The surface this nanobody covers, on a BLUF domain-containing protein from Paracoccus, is mostly helical: a hydrophobic patch bordered by charged side chains and a few loops.

Target sequence: METAFFLYRSRTELTAKSGQCTDILNEARARNLDLDLTGYLHLEDGRFYQWLEGPAEPLALVRDMILRDPRHRNVEFLWQGDLPERLFDGWRMGFGTSHPGTLFDWVAERGVKVSDLQDFARGLRDFMLNALPTKSI

Starting nanobody: EVQLLESGGGEVQPGGSLRLSCAASGFTVSDAAMSWYRQAPGKQREWVSVIFRSGSTYFAESVKGRFTISRDNAKNTLYLQMSSLRAEDTAVYYCAKYPTSSYPTSPYWGQGTLVTVKP

Computed backbone of the complex, before any changes:
């Protein structure tokens, strides 16, 4: 059975320590548990980057919720499709932040062309996978 | 065994109202996220509304402000209250229960109930 996915970026004025950002993370984890979704959320330099994957119908529902969420704007989907299996299995929502330039430094070190949207999307996916902590708790 | 049985569909005039019911068995309706979907002839099935375990609700833009979703734990039943019905609301409406684990990966579906809004 195939796993659907999408990857998007957006703009936000929230910071990692804001109460609204904490609410977003808690809501995403509860929602993903309810809908059997997995993924990763990254916040850097006023932008959210998010990978979500799982059953197609629940994922389409969440895509609509994301587009209407007022806590961010300028939502741009970078990549969508199907996978043979989950990439973020076990993660209702991984979460990462970094100092300015951490994502950018990582992609630059690996020769990712940020001006090429497809190349950037693949680099961002790989960054998120590499940012996962060793499975703990 | 999870079972979902929809009822309450029928013919209605534009501007009218209907309440759909989804009788559930094999689980408690408050222990899972549940949704209504609909499928018009010749179209893909589309999401209509969801209620999460927390009680939070969301609606597709096309029905927001006209439909409400609720559940009754005593009757173990999910409801969709539809008002201000339009011709484009004509569809077979399906109740869905989302799994609470990674297996199975698909929602459980009911058989559907037909709603026809007369032109």
């Amino acid at each position: 059975m195939e796993t659907a996915f999408f990857l998007y970026r957006s703009r936000t004025e929230l910071t990692a320590k804001s109460g609204q950002c904490t609410d977003i993370l808690n809501e995403a984890r509860a929602r993903n548990l309810d809908l059997d979704l997995t993924g990763y959320l990254h916040l850097e330099d006023g932008r959210f980057y998010q990978w979500l994957e799982g059953p197609a119908e629940p994922l389409a529902l969440v895509r609509d919720m994301i587009l209407r969420d007022p806590r961010h704007r300028n939502v741009e989907f970078l990549w969508q499709g199907d996978l043979p299996e989950r990439l973020f299995d076990g993660w209702r929502m991984g979460f990462g932040t970094s100092h300015p330039g951490t994502l950018f430094d990582w992609v630059a070190e690996r020769g990712v062309k940020v001006s090429d949207l497809q190349d950037f999307a693949r680099g961002l996916r790989d960054f998120m996978l590499n940012a996962l902590p060793t499975k703990s708790i | 065994e999870v079972q979902l049985l929809e009822s309450g569909g029928g013919e209605v005039q534009p501007g009218g109202s209907l309440r759909l019911s989804c009788a559930a068995s094999g689980f408690t309706v408050s222990d899972a996220a549940m949704s209504w979907y609909r499928q018009a002839p010749g179209k893909q099935r589309e999401w209509v509304s969801v209620i999460f375990r927390s009680g939070s609700t969301y609606f597709a833009e096309s029905v927001k402000g006209r439909f409400t979703i609720s559940r009754d734990n005593a009757k173990n039943t999910l409801y969709l209250q539809m008002s201000s019905l339009r011709a484009e609301d004509t569809a077979v409406y399906y109740c869905a229960k989302y799994p609470t684990s990674s297996y199975p990966t698909s929602p459980y579906w009911g058989q559907g109930t037909l709603v026809t809004v007369k032109p």

At the start, the binder's F52 lies against target R31, D34, L35 and M65, and its Y98 against target L35 and P58. Its R45, R53 and E61 form salt bridges with target E57, D34 and R68, respectively. Target residues are always labelled as such, and numbering is sequential along each chain, with no antibody scheme.

The structures here are computed, so every effect on binding is a prediction and not a measurement. Each design is made from, and compared with, the best so far, called the parent sequence.

## Design 1

Give a verdict on A33→V + S35→T: is predicted binding tighter, looser or the same?

Result: Much looser. In CDR1, A33 rests on target D34 and S35 grazes target L61, but the variant finds no reliable pose. There may be too little room for branched side chains, though either swap could be responsible.

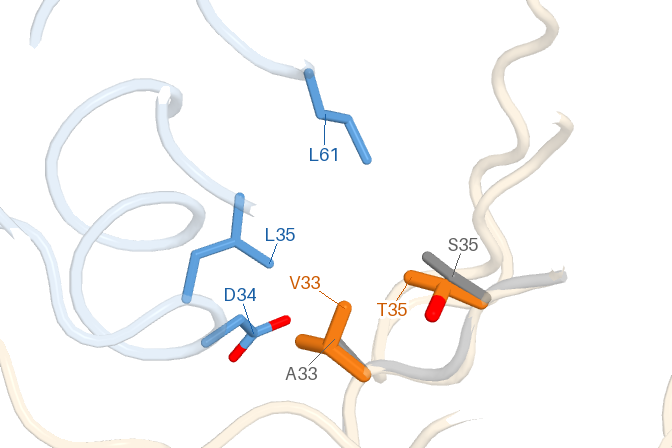
A33→V + S35→T laid onto the parent's pose, with old side chains gray, new ones orange, and target D34, L35 and L61 blue. Here and below, any dashes link polar atoms that lie close in one sampled model; some don't hold up in repeat predictions, and the text doesn't count them.

## Design 2

What is your best estimate: does P104→R strengthen, weaken or preserve binding?

Result: Strengthens, by this prediction, and the design becomes the parent sequence. P104 in CDR3 only brushes target D36, the arginine has no steady partner, and Y37 loses its packing against target E57. These contacts do not explain the gain.

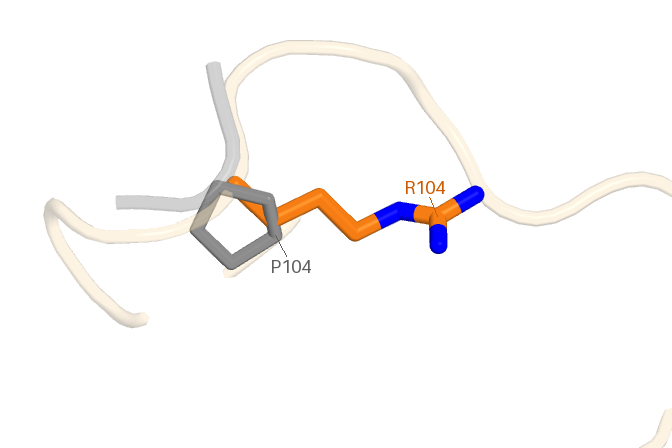
P104→R, with no target residue close enough to draw.

## Design 3

Consider Y58→I + T105→Y. Does it raise, lower or preserve predicted binding?

Result: Lowers it sharply. Y58 in CDR2 covers target M65 and T105 in CDR3 meets target P55 in the parent, whereas the variant cannot be placed with confidence. Losing one ring, adding the other, or both may spoil the fit.

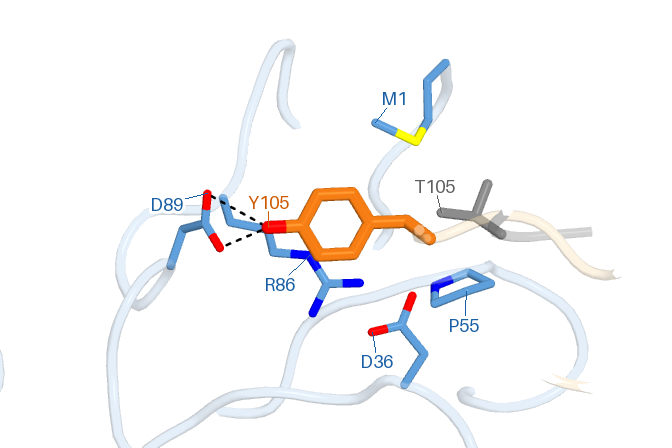
T105→Y near target M1, D36, P55, R86 and D89.

## Design 4

Weaker or stronger in the model: the binder with Y98→W?

Result: Far weaker. Tyrosine at this CDR3 position sits against target L35 and P58, and with tryptophan no dependable pose emerges. This hydrophobic spot probably accommodates a single ring better than the bulkier indole.

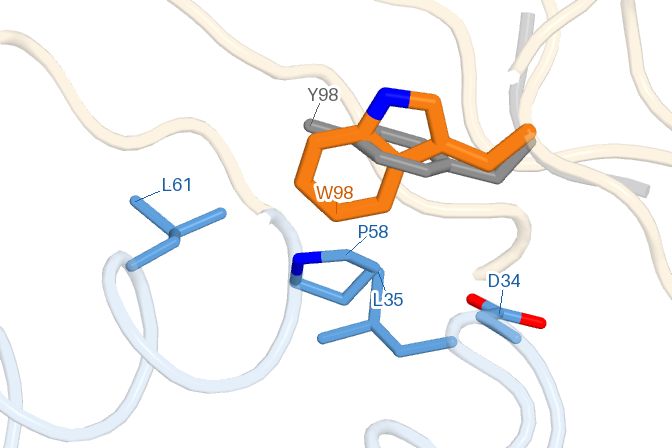
Y98→W beside target D34, L35, P58 and L61.

## Design 5

Your verdict on R53→H + Y98→V: tighter, looser or the same predicted binding?

Result: Much looser. The parent's R53, in CDR2, holds target D34 through packing, a salt bridge and a backbone hydrogen bond. The variant has no convincing pose. Histidine is shorter and mostly neutral, and valine may fall short of target L35 and P58, so both are suspects.

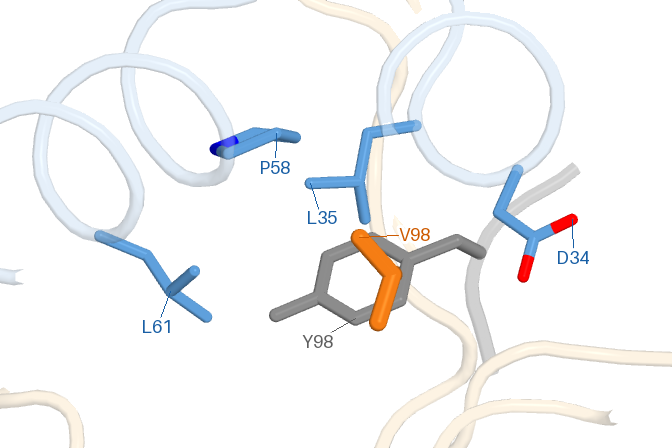
Y98→V laid onto the parent's pose, near target D34, L35, P58 and L61.

## Design 6

Would you estimate that P99→T + S101→N strengthens, weakens or preserves binding?

Result: Strengthens, as computed, and both CDR3 swaps join the parent sequence. P99 skims only target D34, while T99 also skims target L35 and D36. N101 gains a faint touch on target D36, and the unchanged T100 now packs against target D34. The loop may settle closer, but neither swap can be credited alone.

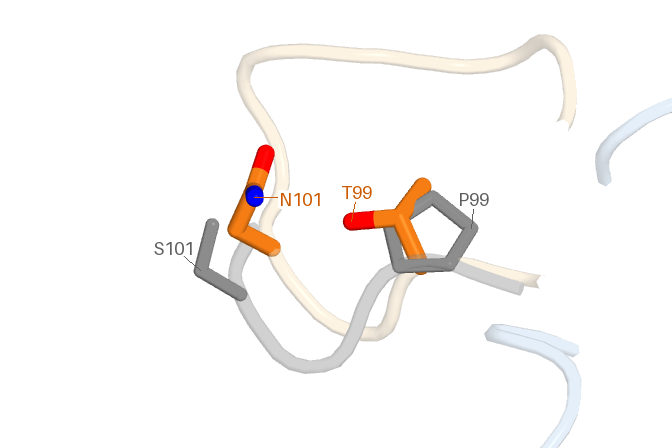
P99→T + S101→N, with no target residue near enough to show.

## Design 7

Consider R53→K + T99→P. Does predicted binding rise, fall or hold?

Result: It falls. Lysine keeps the packing and backbone hydrogen bond with target D34 but loses the salt bridge, despite its positive charge. With proline back at 99, the light touch on target L35 disappears, as does T100's packing against target D34. Either swap could account for the drop.

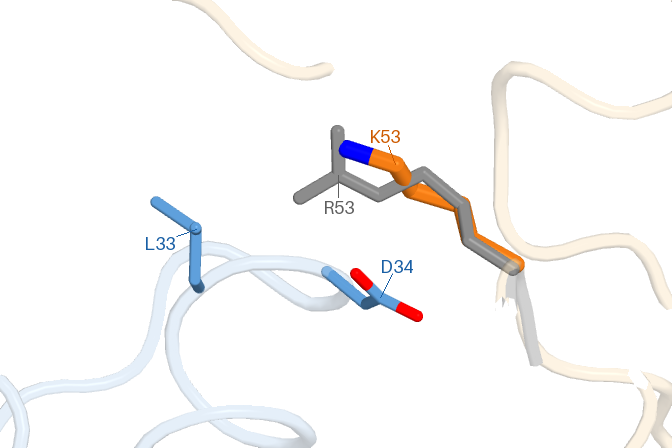
R53→K next to target L33 and D34.

## Design 8

Is the binder with F52→L + T105→S predicted to be weaker or stronger?

Result: Far weaker. In the parent, F52 in CDR2 spans target R31, D34, L35 and M65, while T105 meets target M1 and P55. Both replacements are smaller, and no trustworthy pose remains, perhaps because too much nonpolar packing is lost.

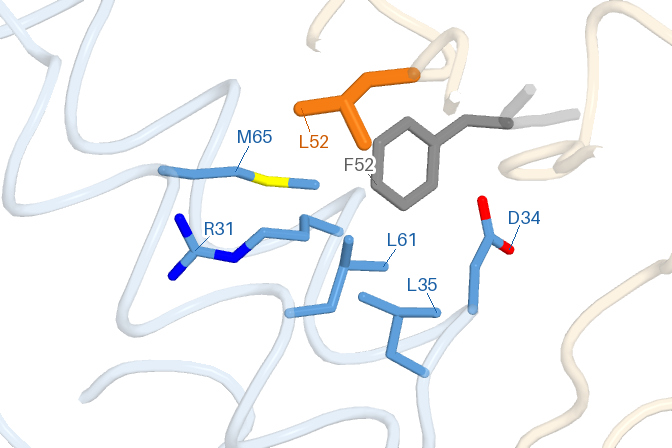
F52→L among target R31, D34, L35, L61 and M65.

## Design 9

Give a verdict on T105→Y alone: is modelled binding tighter, looser or the same?

Result: Looser. Tyrosine keeps threonine's contacts with target M1 and P55 and adds target E2, so the contacts offer no clear reason. The loss is milder than in design 3, which suggests that Y58→I contributes there, although the parents differ.

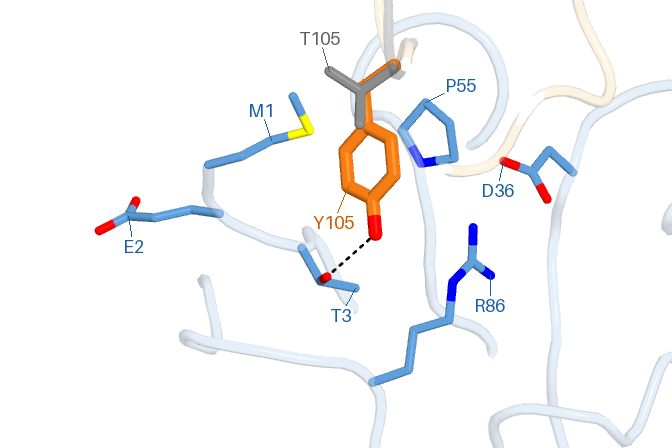
T105→Y with target M1, E2, P55 and their neighbours.

## Design 10

By your estimate, does F52→W + Y58→R strengthen, weaken or preserve binding?

Result: Weakens greatly, by this prediction. Both original rings lean on target M65, and without them the binder has no assured placement. Tryptophan may crowd the patch, and charged arginine may be a poor partner for methionine.

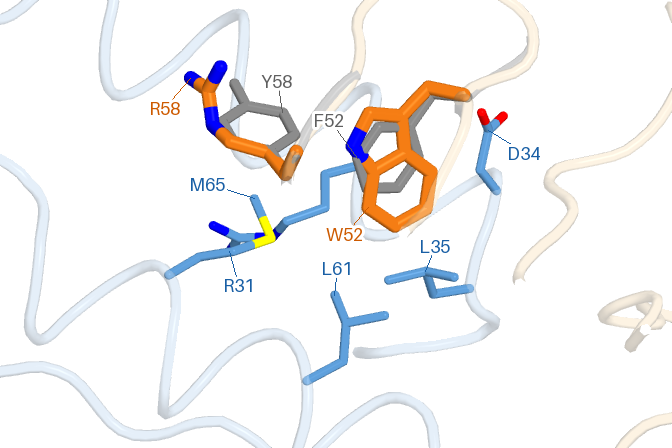
F52→W + Y58→R laid onto the parent's pose, near target R31, D34, L35, L61 and M65.

## Design 11

Consider F52→L by itself. Does it raise, lower or preserve computed binding?

Result: Lowers it sharply. Again there is no reliable pose, so this swap does not need T105→S to do harm. Leucine is hydrophobic too, which suggests that phenylalanine's broad, flat face is what suits the surface around target L35 and M65.

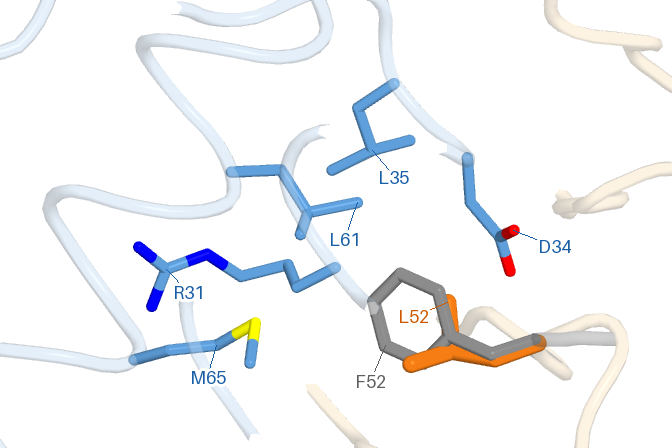
F52→L laid onto the parent's pose, with target R31, D34, L35, L61 and M65.

## Design 12

Weaker or stronger, as predicted: the binder with V50→I + T100→H?

Result: Neither; it is about the same, and the parent sequence stays. I50 packs against target L61 and H100 against target D34, as their predecessors do, while T105 loses target M1. Both sites seem to accept these larger side chains, at least together.

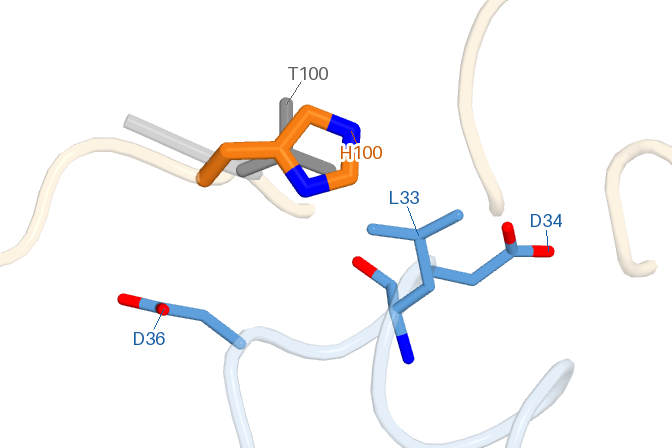
T100→H beside target L33, D34 and D36.

## Design 13

Your verdict on S35→W + Y98→M: tighter, looser or the same in the model?

Result: Much looser. The parent's Y98 lies against target L35, P58 and L61, with S35 just reaching the last of these. The variant settles into no credible pose. Tryptophan may overfill the space, or flexible methionine may be a poor substitute for the ring.

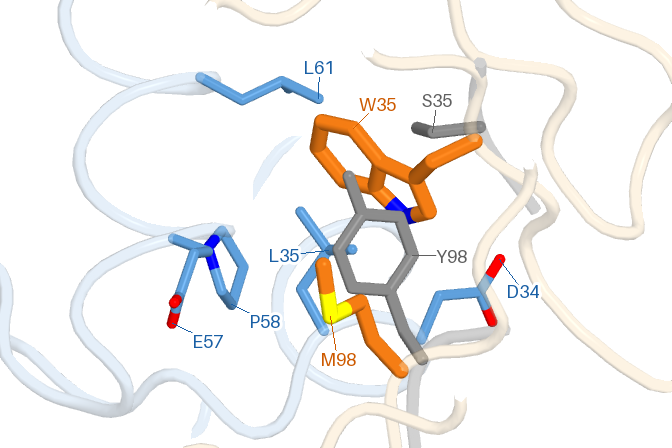
S35→W + Y98→M laid onto the parent's pose, near target D34, L35, E57, P58 and L61.

## Design 14

Could you estimate whether Y58→K strengthens, weakens or preserves binding?

Result: Weakens greatly, as computed. Lysine still meets target M65 and adds a salt bridge to target E27, but the pose shifts. Y37 gains a hydrogen bond to target D64, and E46 replaces E61 as the partner of target R68. Meanwhile A33 leaves target D34 and W47 leaves target L61. The new polar contacts apparently cannot make up for the original fit.

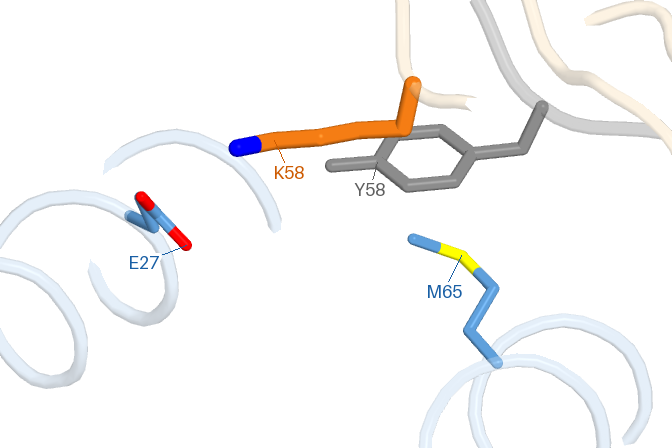
Y58→K with target E27 and M65.

## Design 15

Consider F52→I + R104→H. Does predicted binding rise, fall or hold?

Result: It falls steeply. The variant cannot be reliably positioned. Since R104 has no steady partner, losing F52's ring against target L35 and M65 is the likelier cause, though design 2 shows that position 104 can matter too.

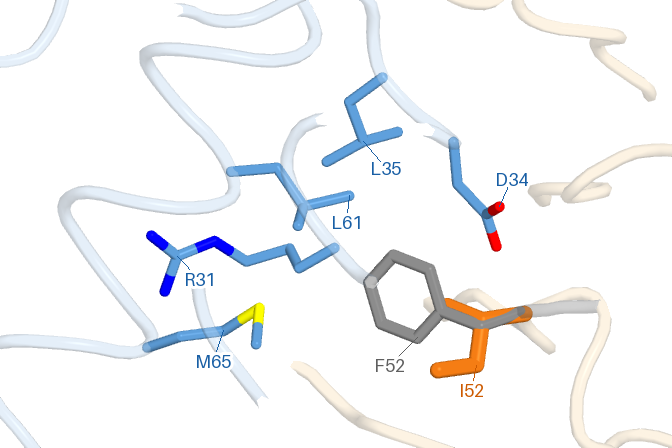
F52→I laid onto the parent's pose, among target R31, D34, L35, L61 and M65.

## Design 16

Weaker or stronger in the model: the binder with Y103→K + T105→V?

Result: Stronger, and both swaps enter the parent sequence. Y103 has no steady contact, whereas K103 brushes target M1. V105 keeps target M1 but gives up target P55, which S106 now covers. S102 gains a backbone hydrogen bond to target D36, and T100 loses its packing against target D34. CDR3 seems to reseat itself, through either swap or both.

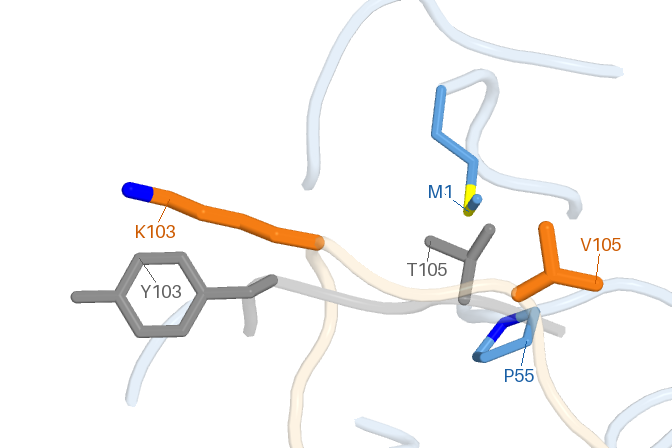
Y103→K + T105→V near target M1 and P55.

## Design 17

Give a verdict on F59→Y + S102→K: is predicted binding tighter, looser or the same?

Result: Looser. Position 59 loses its slight touch on target R68. Position 102 trades the backbone hydrogen bond with target D36 for a salt bridge with target D89, and S106 comes off target P55. The loop's earlier seating may be worth more than the new charge pair, though the swaps are not tested apart.

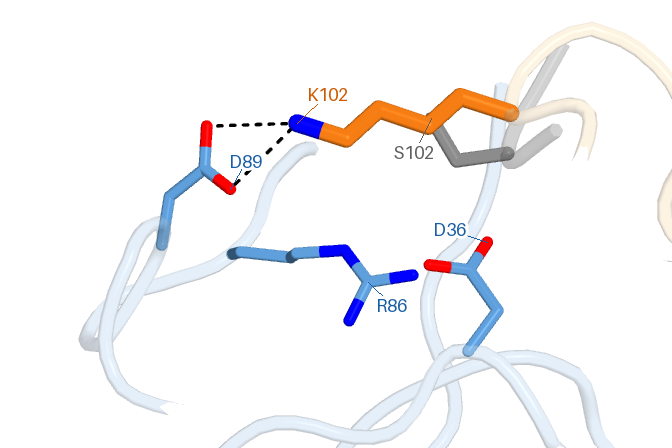
S102→K near target D36, R86 and D89.

## What this target wants

Design 16 is the best overall, with predicted binding far better than the start. It carries P99→T + S101→N + Y103→K + P104→R + T105→V, all in CDR3, and its interface is modelled with confidence.

Final nanobody: EVQLLESGGGEVQPGGSLRLSCAASGFTVSDAAMSWYRQAPGKQREWVSVIFRSGSTYFAESVKGRFTISRDNAKNTLYLQMSSLRAEDTAVYYCAKYTTNSKRVSPYWGQGTLVTVKP

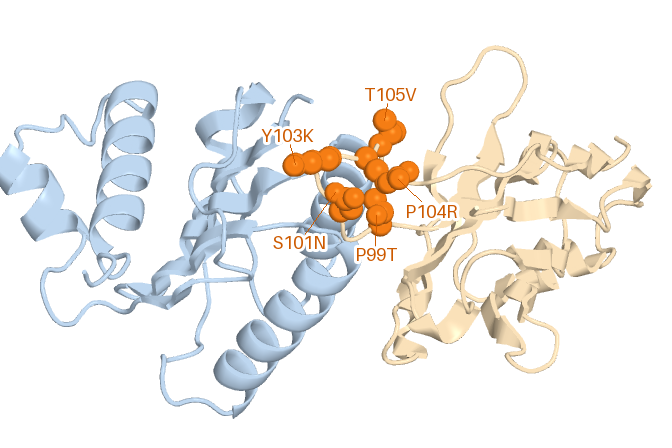
The final complex, with the target pale blue, the binder pale orange, and side chains that differ from the start as orange spheres.

The predictions favor single aromatic rings over the helical patch: F52 against target R31, D34, L35 and M65, Y58 against target M65, and Y98 against target L35 and P58. Hydrophobic W47 and V50 cover target L61, while P107 and W109 rest on target E57. Among charged residues, the favored design pairs R53 with target D34 and E61 with target R68. It also keeps small side chains at 33 and 35, though these are only varied in pairs of swaps.

CDR3 positions 99 to 105 offer the most latitude. There the predictions favor polar T99 and N101, basic K103 and R104, S102 with its backbone hydrogen bond to target D36, and compact V105 against target M1, leaving target P55 to S106. They argue against resizing or removing the rings at 52, 58 and 98, placing tyrosine at 105, and accepting a new salt bridge at the cost of existing packing.